User: A tyrosine sits on a loop of my target, a DUF3024 domain-containing protein from Gammaproteobacteria, where a nanobody wraps around it.

Target: MTVSKLEEMSDRIELAHQRVQKDFQDINPVVGLSRKMRDIGYDVDVIMIDCHSTKRRIILLLHDDSPNTVRYQFAFLDKDPGDQYEDISHQELSEQMLYDWMVSYFSKTNL

Starting nanobody: QVQLQESGGGLVQAGGSLRLSCAASGNSELSYIMGWYRQAPGKEREFVAAIYSGGKPVYADSVKGRFTISRDNAKNTVYLQMNSLKPEDTAVYYCASIITGYWGQGTQVTVSS

Modelled complex:
């Protein structure tokens, strides 16, 4: 009703991000939201979580037509991500899972 | 690194047709959302059409009913069929991977009256 799927996901990402910054001083990703796909006629929001030190990016797509599903990809800042998206339940993608994704994907000390 | 290469541009009379192609040479797959933009001299780049791998295409109002975007994932290619061309369609047309903002070099389309 008043709380959107985007707001719920954004809140989880913010909390996970704060925890990652407290636990790991070398992991400081930048979170961006784009609603500009709507300007061209696609009802989808794009969230990008970018780690500049590892050049890695997590992409989340929230489609209005599938509000209970999040499409995601573990990608790179310097490469076109292609079409290799996975699906996860919106409800299943918790703050803790986002924390684990950021720690796992952005914490590559042997890069 | 991905490179998008457009082809199929040229000079055509008003009312004519052209088919543009866009091939991804550094990537075995097209990205999830591919599209076409165009830029006329002295104007900002504008959206033309987009298509995602599993969804229906979208078009700018100025080209609806005249232009058709399609993709062939096996050939790693996106197409723009342009029919009923008008002089105002004259522009450099760019293929794009829209989510991440990668662009091709562009292909010139010139529509003479």
């Amino acid at each position: 009703m008043t709380v959107s799927k985007l707001e719920e996901m954004s809140d989880r990402i913010e909390l996970a991000h704060q925890r990652v910054q407290k636990d790991f001083q070398d992991i400081n990703p930048v979170v961006g939201l784009s609603r500009k796909m709507r300007d061209i006629g696609y009802d989808v929001d794009v969230i990008m979580i970018d780690c500049h030190s590892t050049k890695r990016r997590i992409i989340l797509l929230l489609h209005d037509d599938s509000p209970n599903t999040v499409r995601y990809q573990f990608a790179f800042l310097d490469k076109d991500p292609g079409d290799q998206y996975e699906d996860i339940s919106h409800q299943e993608l918790s703050e803790q899972m986002l924390y684990d994704w950021m720690v796992s994907y952005f914490s590559k000390t042997n890069l | 690194q991905v490179q998008l290469q457009e082809s199929g541009g040229g000079l055509v009379q008003a009312g004519g047709s052209l088919r543009l192609s866009c091939a991804a040479s550094g990537n075995s797959e097209l990205s999830y959302i591919m599209g076409w933009y165009r830029q006329a001299p002295g104007k900002e780049r504008e959206f033309v059409a987009a298509i995602y791998s599993g969804g229906k295409p979208v078009y700018a109002d100025s080209v609806k009913g005249r232009f058709t975007i399609s993709r062939d994932n096996a050939k790693n290619t996106v197409y723009l069929q342009m029919n009923s061309l008008k002089p105002e369609d004259t522009a450099v047309y760019y293929c794009a991977s829209i989510i991440t903002g990668y662009w091709g070099q562009g292909t010139q389309v010139t529509v003479s009256s």

How do they meet?

Advisor: Every structure and outcome here is computed, not measured. Numbering runs sequentially along each chain, not by an antibody scheme.

That tyrosine is the target's Tyr42, held mainly by the nanobody's CDR2 loop. In CDR1, the binder's Tyr32 lies against target Leu61, His63, Arg71 and Tyr85. CDR3 reaches target Met37, Ile40 and an acidic loop around Asp80. Each trial swaps binder residues in the baseline, the best design so far.

User: Does Thr100Val, in CDR3, gain or lose affinity?

Advisor: Neither; predicted affinity is about unchanged. Threonine rests on target Pro81, and the similarly shaped valine also reaches Met48, without evident benefit. The baseline stays.

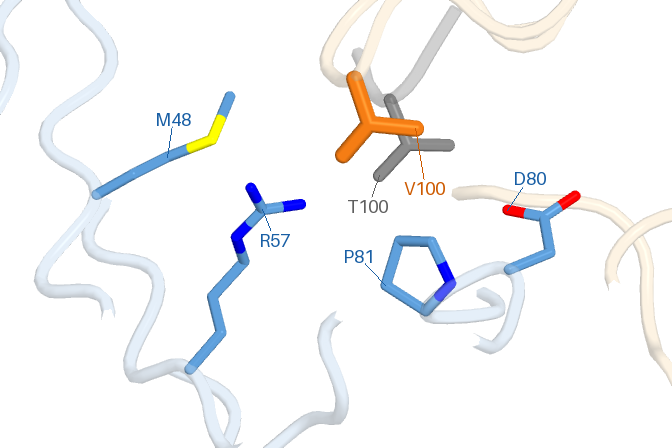
Thr100Val near target Met48 and Pro81, with the old side chain gray, the new one orange and target residues blue. Throughout, dashed lines are the polar contacts of just the one model drawn; the text goes by what most predictions agree on, which may be fewer bonds.

User: Is Tyr52Leu, in CDR2, predicted to be the better binder?

Advisor: Yes, predicted better, and it becomes the baseline. Leucine keeps the backbone hydrogen bond and packing with target Tyr42, and binder Lys56 now leans on that ring too, though binder Tyr102 leaves target Asp80. A smaller side chain may let CDR2 close more snugly.

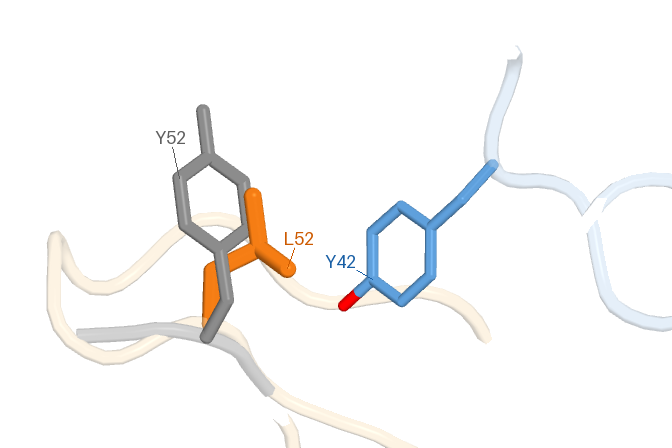
Tyr52Leu beside target Tyr42.

User: Would you expect Leu30Glu/Ala50Ile/Ser97Asp to destabilise the complex?

Advisor: Yes, it is likely much destabilised, and no reliable pose emerges. Binder Ala50 sits against target Tyr42, where isoleucine may not fit. Binder Leu30 grazes target Asp83 and Ser97 hydrogen-bonds to target Asp80, so both new acids could be repelled. No single swap can be blamed.

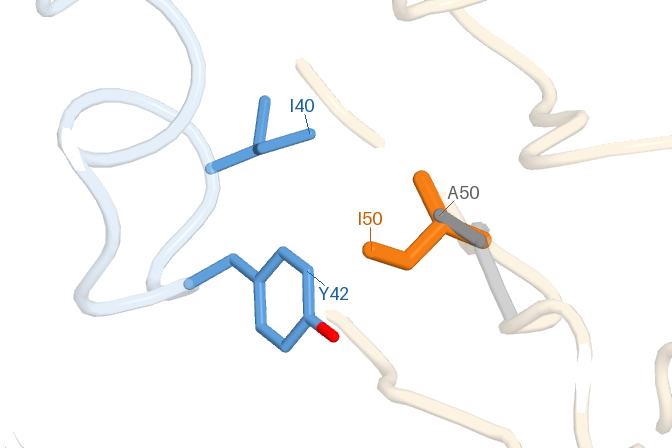
Ala50Ile near target Ile40 and Tyr42.

User: Does Tyr32His reduce affinity?

Advisor: Yes, predicted affinity falls sharply. Tyrosine packs against target Leu61, His63, Arg71, Asp83 and Tyr85, hydrogen-bonds to His63 and Arg71, and pairs its backbone with Gly82. Histidine replaces all this with a backbone hydrogen bond to target Asp80. Its smaller ring probably cannot span the patch.

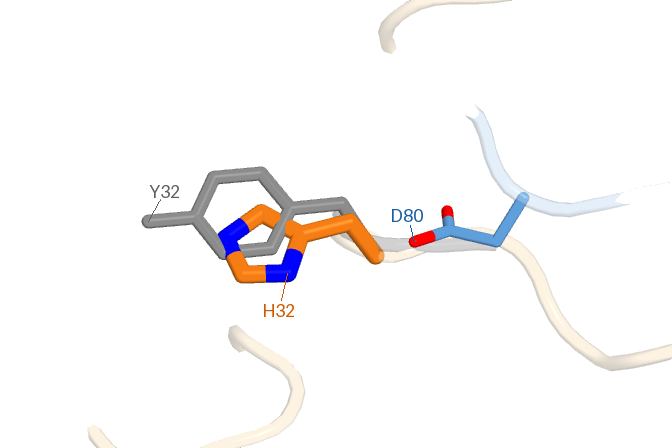
Tyr32His near target Asp80, with the old binder laid onto the new pose.

User: Is Leu52Phe worse at binding than the baseline?

Advisor: Yes, far worse in the prediction. Phenylalanine touches target Tyr42 and His63 but loses the backbone hydrogen bond to Tyr42, and binder Lys56 and Val58 lose contacts nearby. Since leucine also beats tyrosine, a rigid ring may crowd this spot.

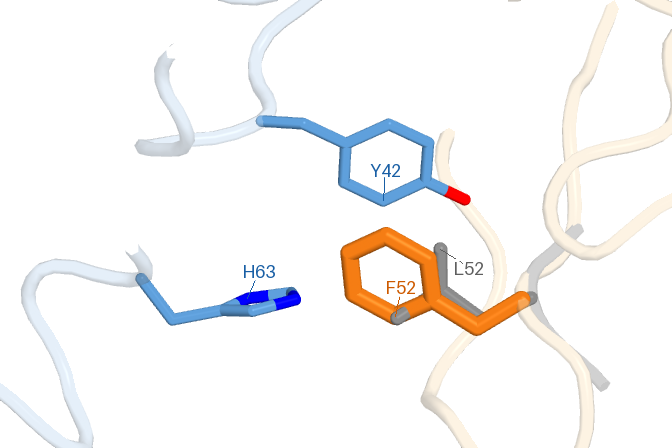
Leu52Phe with target Tyr42 and His63.

User: With Leu52 in place, does Thr100Val gain or lose affinity?

Advisor: Neither; computed affinity holds roughly level, so the baseline stays. Valine keeps the contact with target Pro81 but gives up the hydrogen bond threonine makes here to Asp80, which therefore seems dispensable.

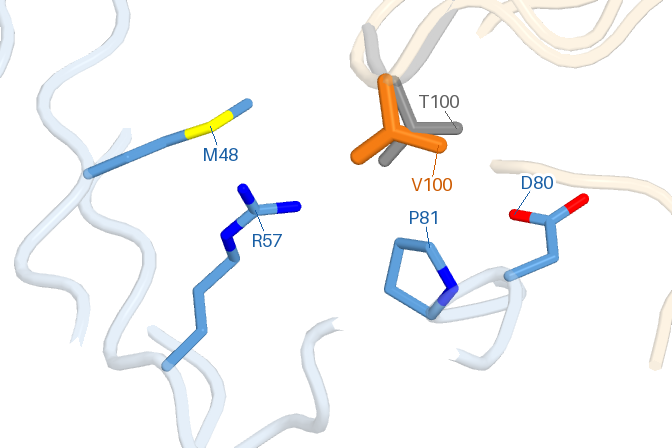
Thr100Val near target Asp80 and Pro81.

User: Is Leu52Phe/Ser53Leu/Ile99Leu predicted to bind better?

Advisor: No, predicted far worse, without a trustworthy pose. Leu52Phe is already costly alone. Leucine at 53 cannot make serine's hydrogen bond to target Asp83, and the swap at 99 reshapes a side chain resting on target Leu61, but their shares are unknown.

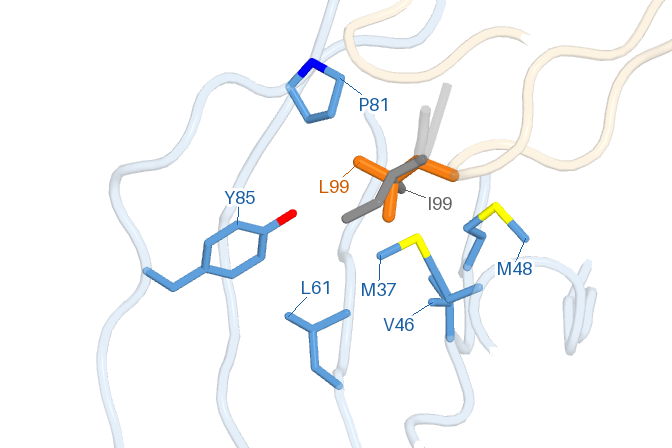
Ile99Leu among target Met37, Val46, Met48 and Leu61.

User: Would you expect Leu52Met/Ser53Gly/Val58Phe to destabilise the complex?

Advisor: Yes, it is likely far less stable, with no convincing placement. Binder Leu52 and Val58 both touch target Tyr42, so their replacements may disturb its enclosure, while glycine removes the hydroxyl that bonds to target Asp83. The effects cannot be separated.

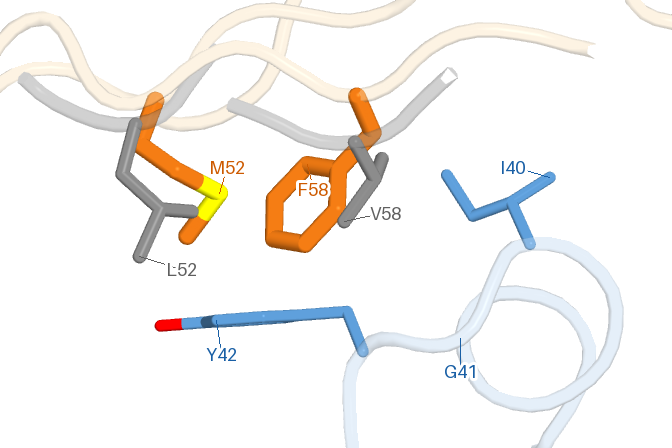
Val58Phe and Leu52Met near target Ile40, Gly41 and Tyr42.

User: Does Leu30Asp, in CDR1, reduce affinity?

Advisor: Yes, predicted affinity decreases. Leucine only brushes target Gly82 and Asp83, and aspartate makes no lasting contact. Yet binder Glu29 loses its hydrogen bond to target Gln84, and binder Tyr32 loses its contacts with His63 and Gly82. A negative charge near the acidic loop may displace CDR1.

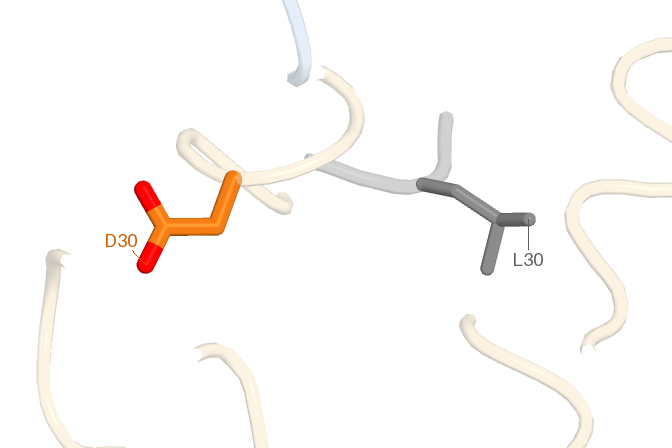
Leu30Asp, with the old binder laid onto the new pose and no target residue close enough to draw.

User: Is Tyr32Val worse at binding than the baseline?

Advisor: Yes, it is predicted to be much worse, and its pose is unresolved. Valine has neither the ring that covers target Leu61 and Tyr85 nor tyrosine's capacity for side-chain hydrogen bonds. As with histidine, reach is probably lacking.

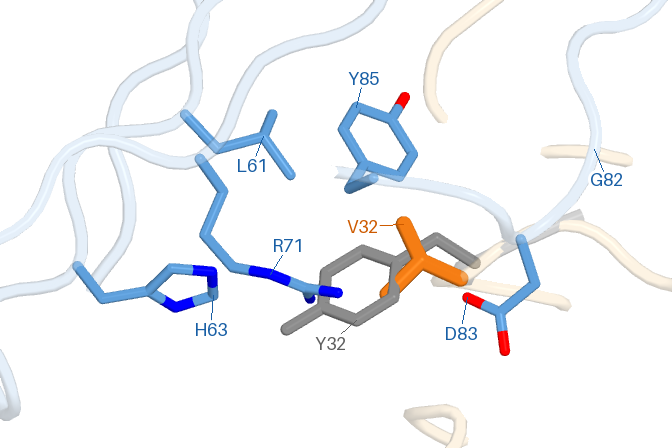
Tyr32Val near target Leu61, His63, Arg71 and Tyr85.

User: Does Ser31Phe/Ile33Val/Ser53Asn gain or lose affinity?

Advisor: It is predicted to lose affinity. Binder residue 31 shifts from target Gly82 to Asp80 and Pro81. The shorter Val33 keeps target Met37 but loses Tyr42, and Asn53 touches target Asp83 without serine's hydrogen bond. Binder Glu29 and Tyr32 also lose bonds, suggesting that the swaps together unseat CDR1.

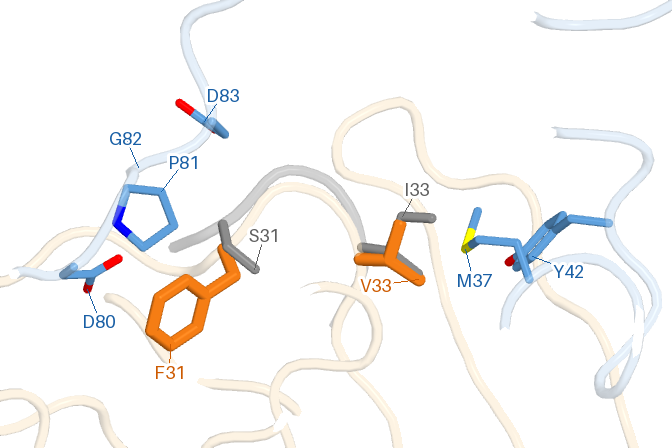
Ser31Phe and Ile33Val with target Met37, Tyr42, Asp80, Pro81 and Gly82.

User: Is Leu30Ile/Ile98Leu/Thr100Val predicted to be the better binder?

Advisor: Yes, predicted better, and all three swaps enter the baseline. Ile30 skims the target much as leucine does. Leu98 keeps target Met37 but releases Ile40, while Val100 trades the hydrogen bond to target Asp80 for contact with Met48. Binder Ile99 moves from target Leu61 to Val46, and binder Tyr102 regains Asp80. CDR3 may settle better on this hydrophobic surface, but Thr100Val alone is neutral, and no one swap earns the credit.

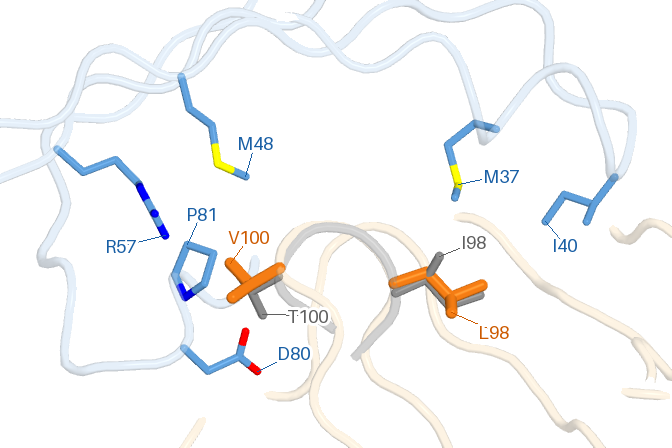
Thr100Val and Ile98Leu near target Met37, Ile40, Met48 and Pro81.

User: Would you expect Ala50Trp to destabilise the complex?

Advisor: Yes, it is likely severely destabilised, with no dependable pose. Alanine packs against target Tyr42 and hydrogen-bonds to it through the backbone. Tryptophan probably takes the space that the target's ring needs.

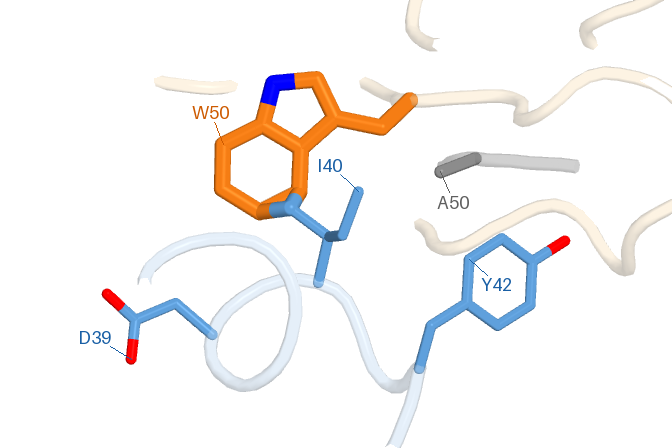
Ala50Trp near target Asp39, Ile40 and Tyr42.

User: Does Ile51Glu, in CDR2, reduce affinity?

Advisor: Yes, modelled affinity drops. Isoleucine's backbone hydrogen-bonds to target Tyr42, whereas glutamate scarcely reaches it, and binder Ala50 stops packing there. New contacts with target Lys79 and Asp83 do not compensate. Isoleucine may support the loop's shape in a way a charged residue cannot.

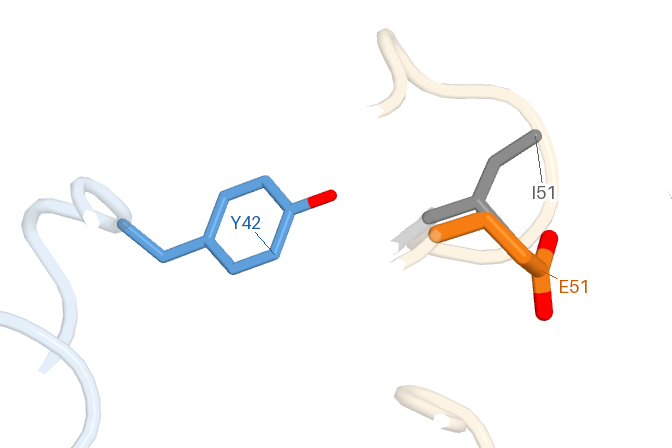
Ile51Glu beside target Tyr42.

User: Is Val58His worse at binding than the baseline?

Advisor: Yes, it is predicted to be worse. Histidine keeps valine's packing on target Gly41 and Tyr42 and even adds a hydrogen bond to the Gly41 backbone. The contacts do not explain the loss.

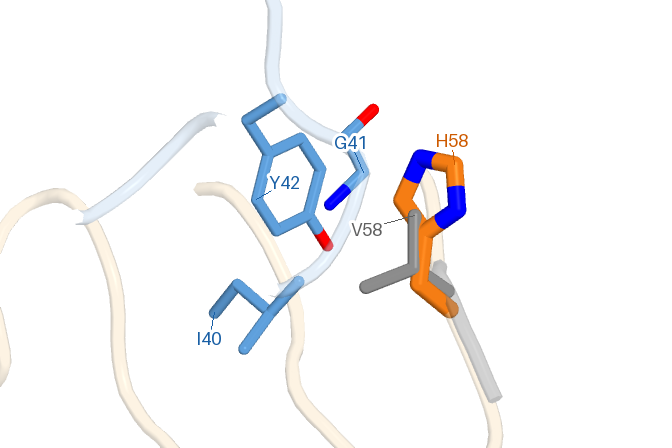
Val58His near target Ile40, Gly41 and Tyr42.

User: Does Ala50Asp/Ser97Ala/Ile99Tyr gain or lose affinity?

Advisor: It loses a great deal of predicted affinity, and its placement is uncertain. The swaps put a charge beside target Tyr42, remove the hydroxyl that bonds to target Asp80, and add bulk by target Val46. Any could contribute.

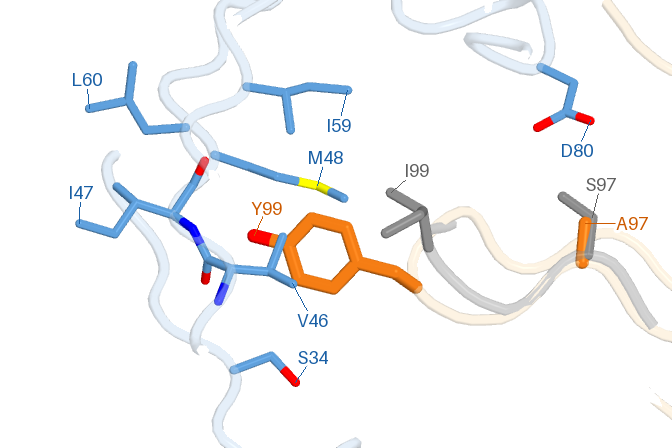
Ile99Tyr and Ser97Ala near target Val46, Met48 and Asp80, with the variant laid onto the earlier design's pose.

User: Is Tyr32Gln/Ile51Thr/Ser97Phe predicted to bind better?

Advisor: No, predicted far worse, with no credible pose. Glutamine removes binder Tyr32's ring, threonine alters a backbone partner of target Tyr42, and phenylalanine cannot form serine's bond to target Asp80. The single swaps at 32 make that change a suspect, though it is not isolated here.

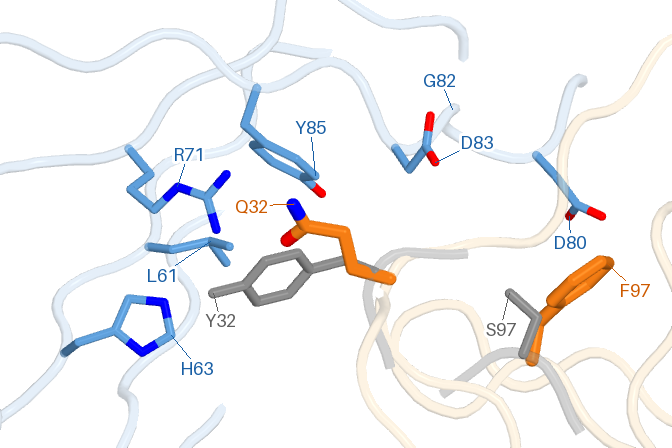
Tyr32Gln and Ser97Phe near target His63, Arg71, Asp80 and Tyr85.

User: Which design comes out best?

Advisor: The one carrying Leu30Ile/Tyr52Leu/Ile98Leu/Thr100Val. It is predicted to bind far better than the start, with moderate confidence in its interface.

Final nanobody: QVQLQESGGGLVQAGGSLRLSCAASGNSEISYIMGWYRQAPGKEREFVAAILSGGKPVYADSVKGRFTISRDNAKNTVYLQMNSLKPEDTAVYYCASLIVGYWGQGTQVTVSS

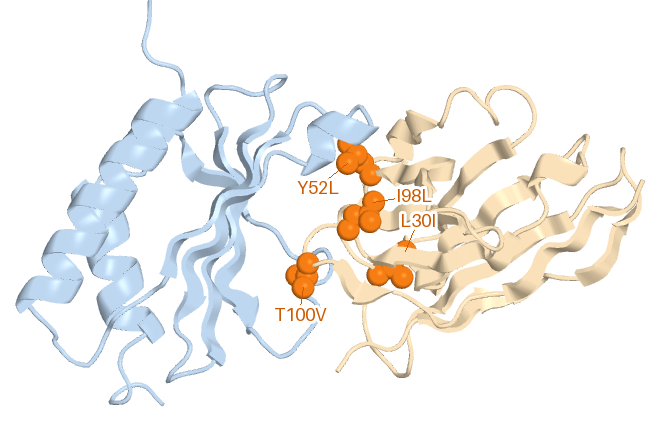
The final complex, with the target pale blue, the binder pale orange and side chains that differ from the start as orange spheres.

User: What does this target want from a binder?

Advisor: The predictions favor a close fit around target Tyr42, with backbone hydrogen bonds from binder positions 50, 51, 52 and 56. That means small alanine at 50, hydrophobic isoleucine at 51, leucine at 52 and compact valine at 58. They also favor tyrosine at binder position 32, spanning target Leu61, His63, Arg71 and Tyr85.

Aliphatic residues at binder positions 98 to 100 suit target Met37, Val46, Met48 and Pro81, although threonine does about as well as valine at 100. Binder Ser53 and Ser97, which bond to target Asp83 and Asp80, look worth keeping, but neither is tested alone.

On the binder, the predictions argue against bulk at 50, rings at 52 or 58, smaller residues at 32, and acids at 30 or 51.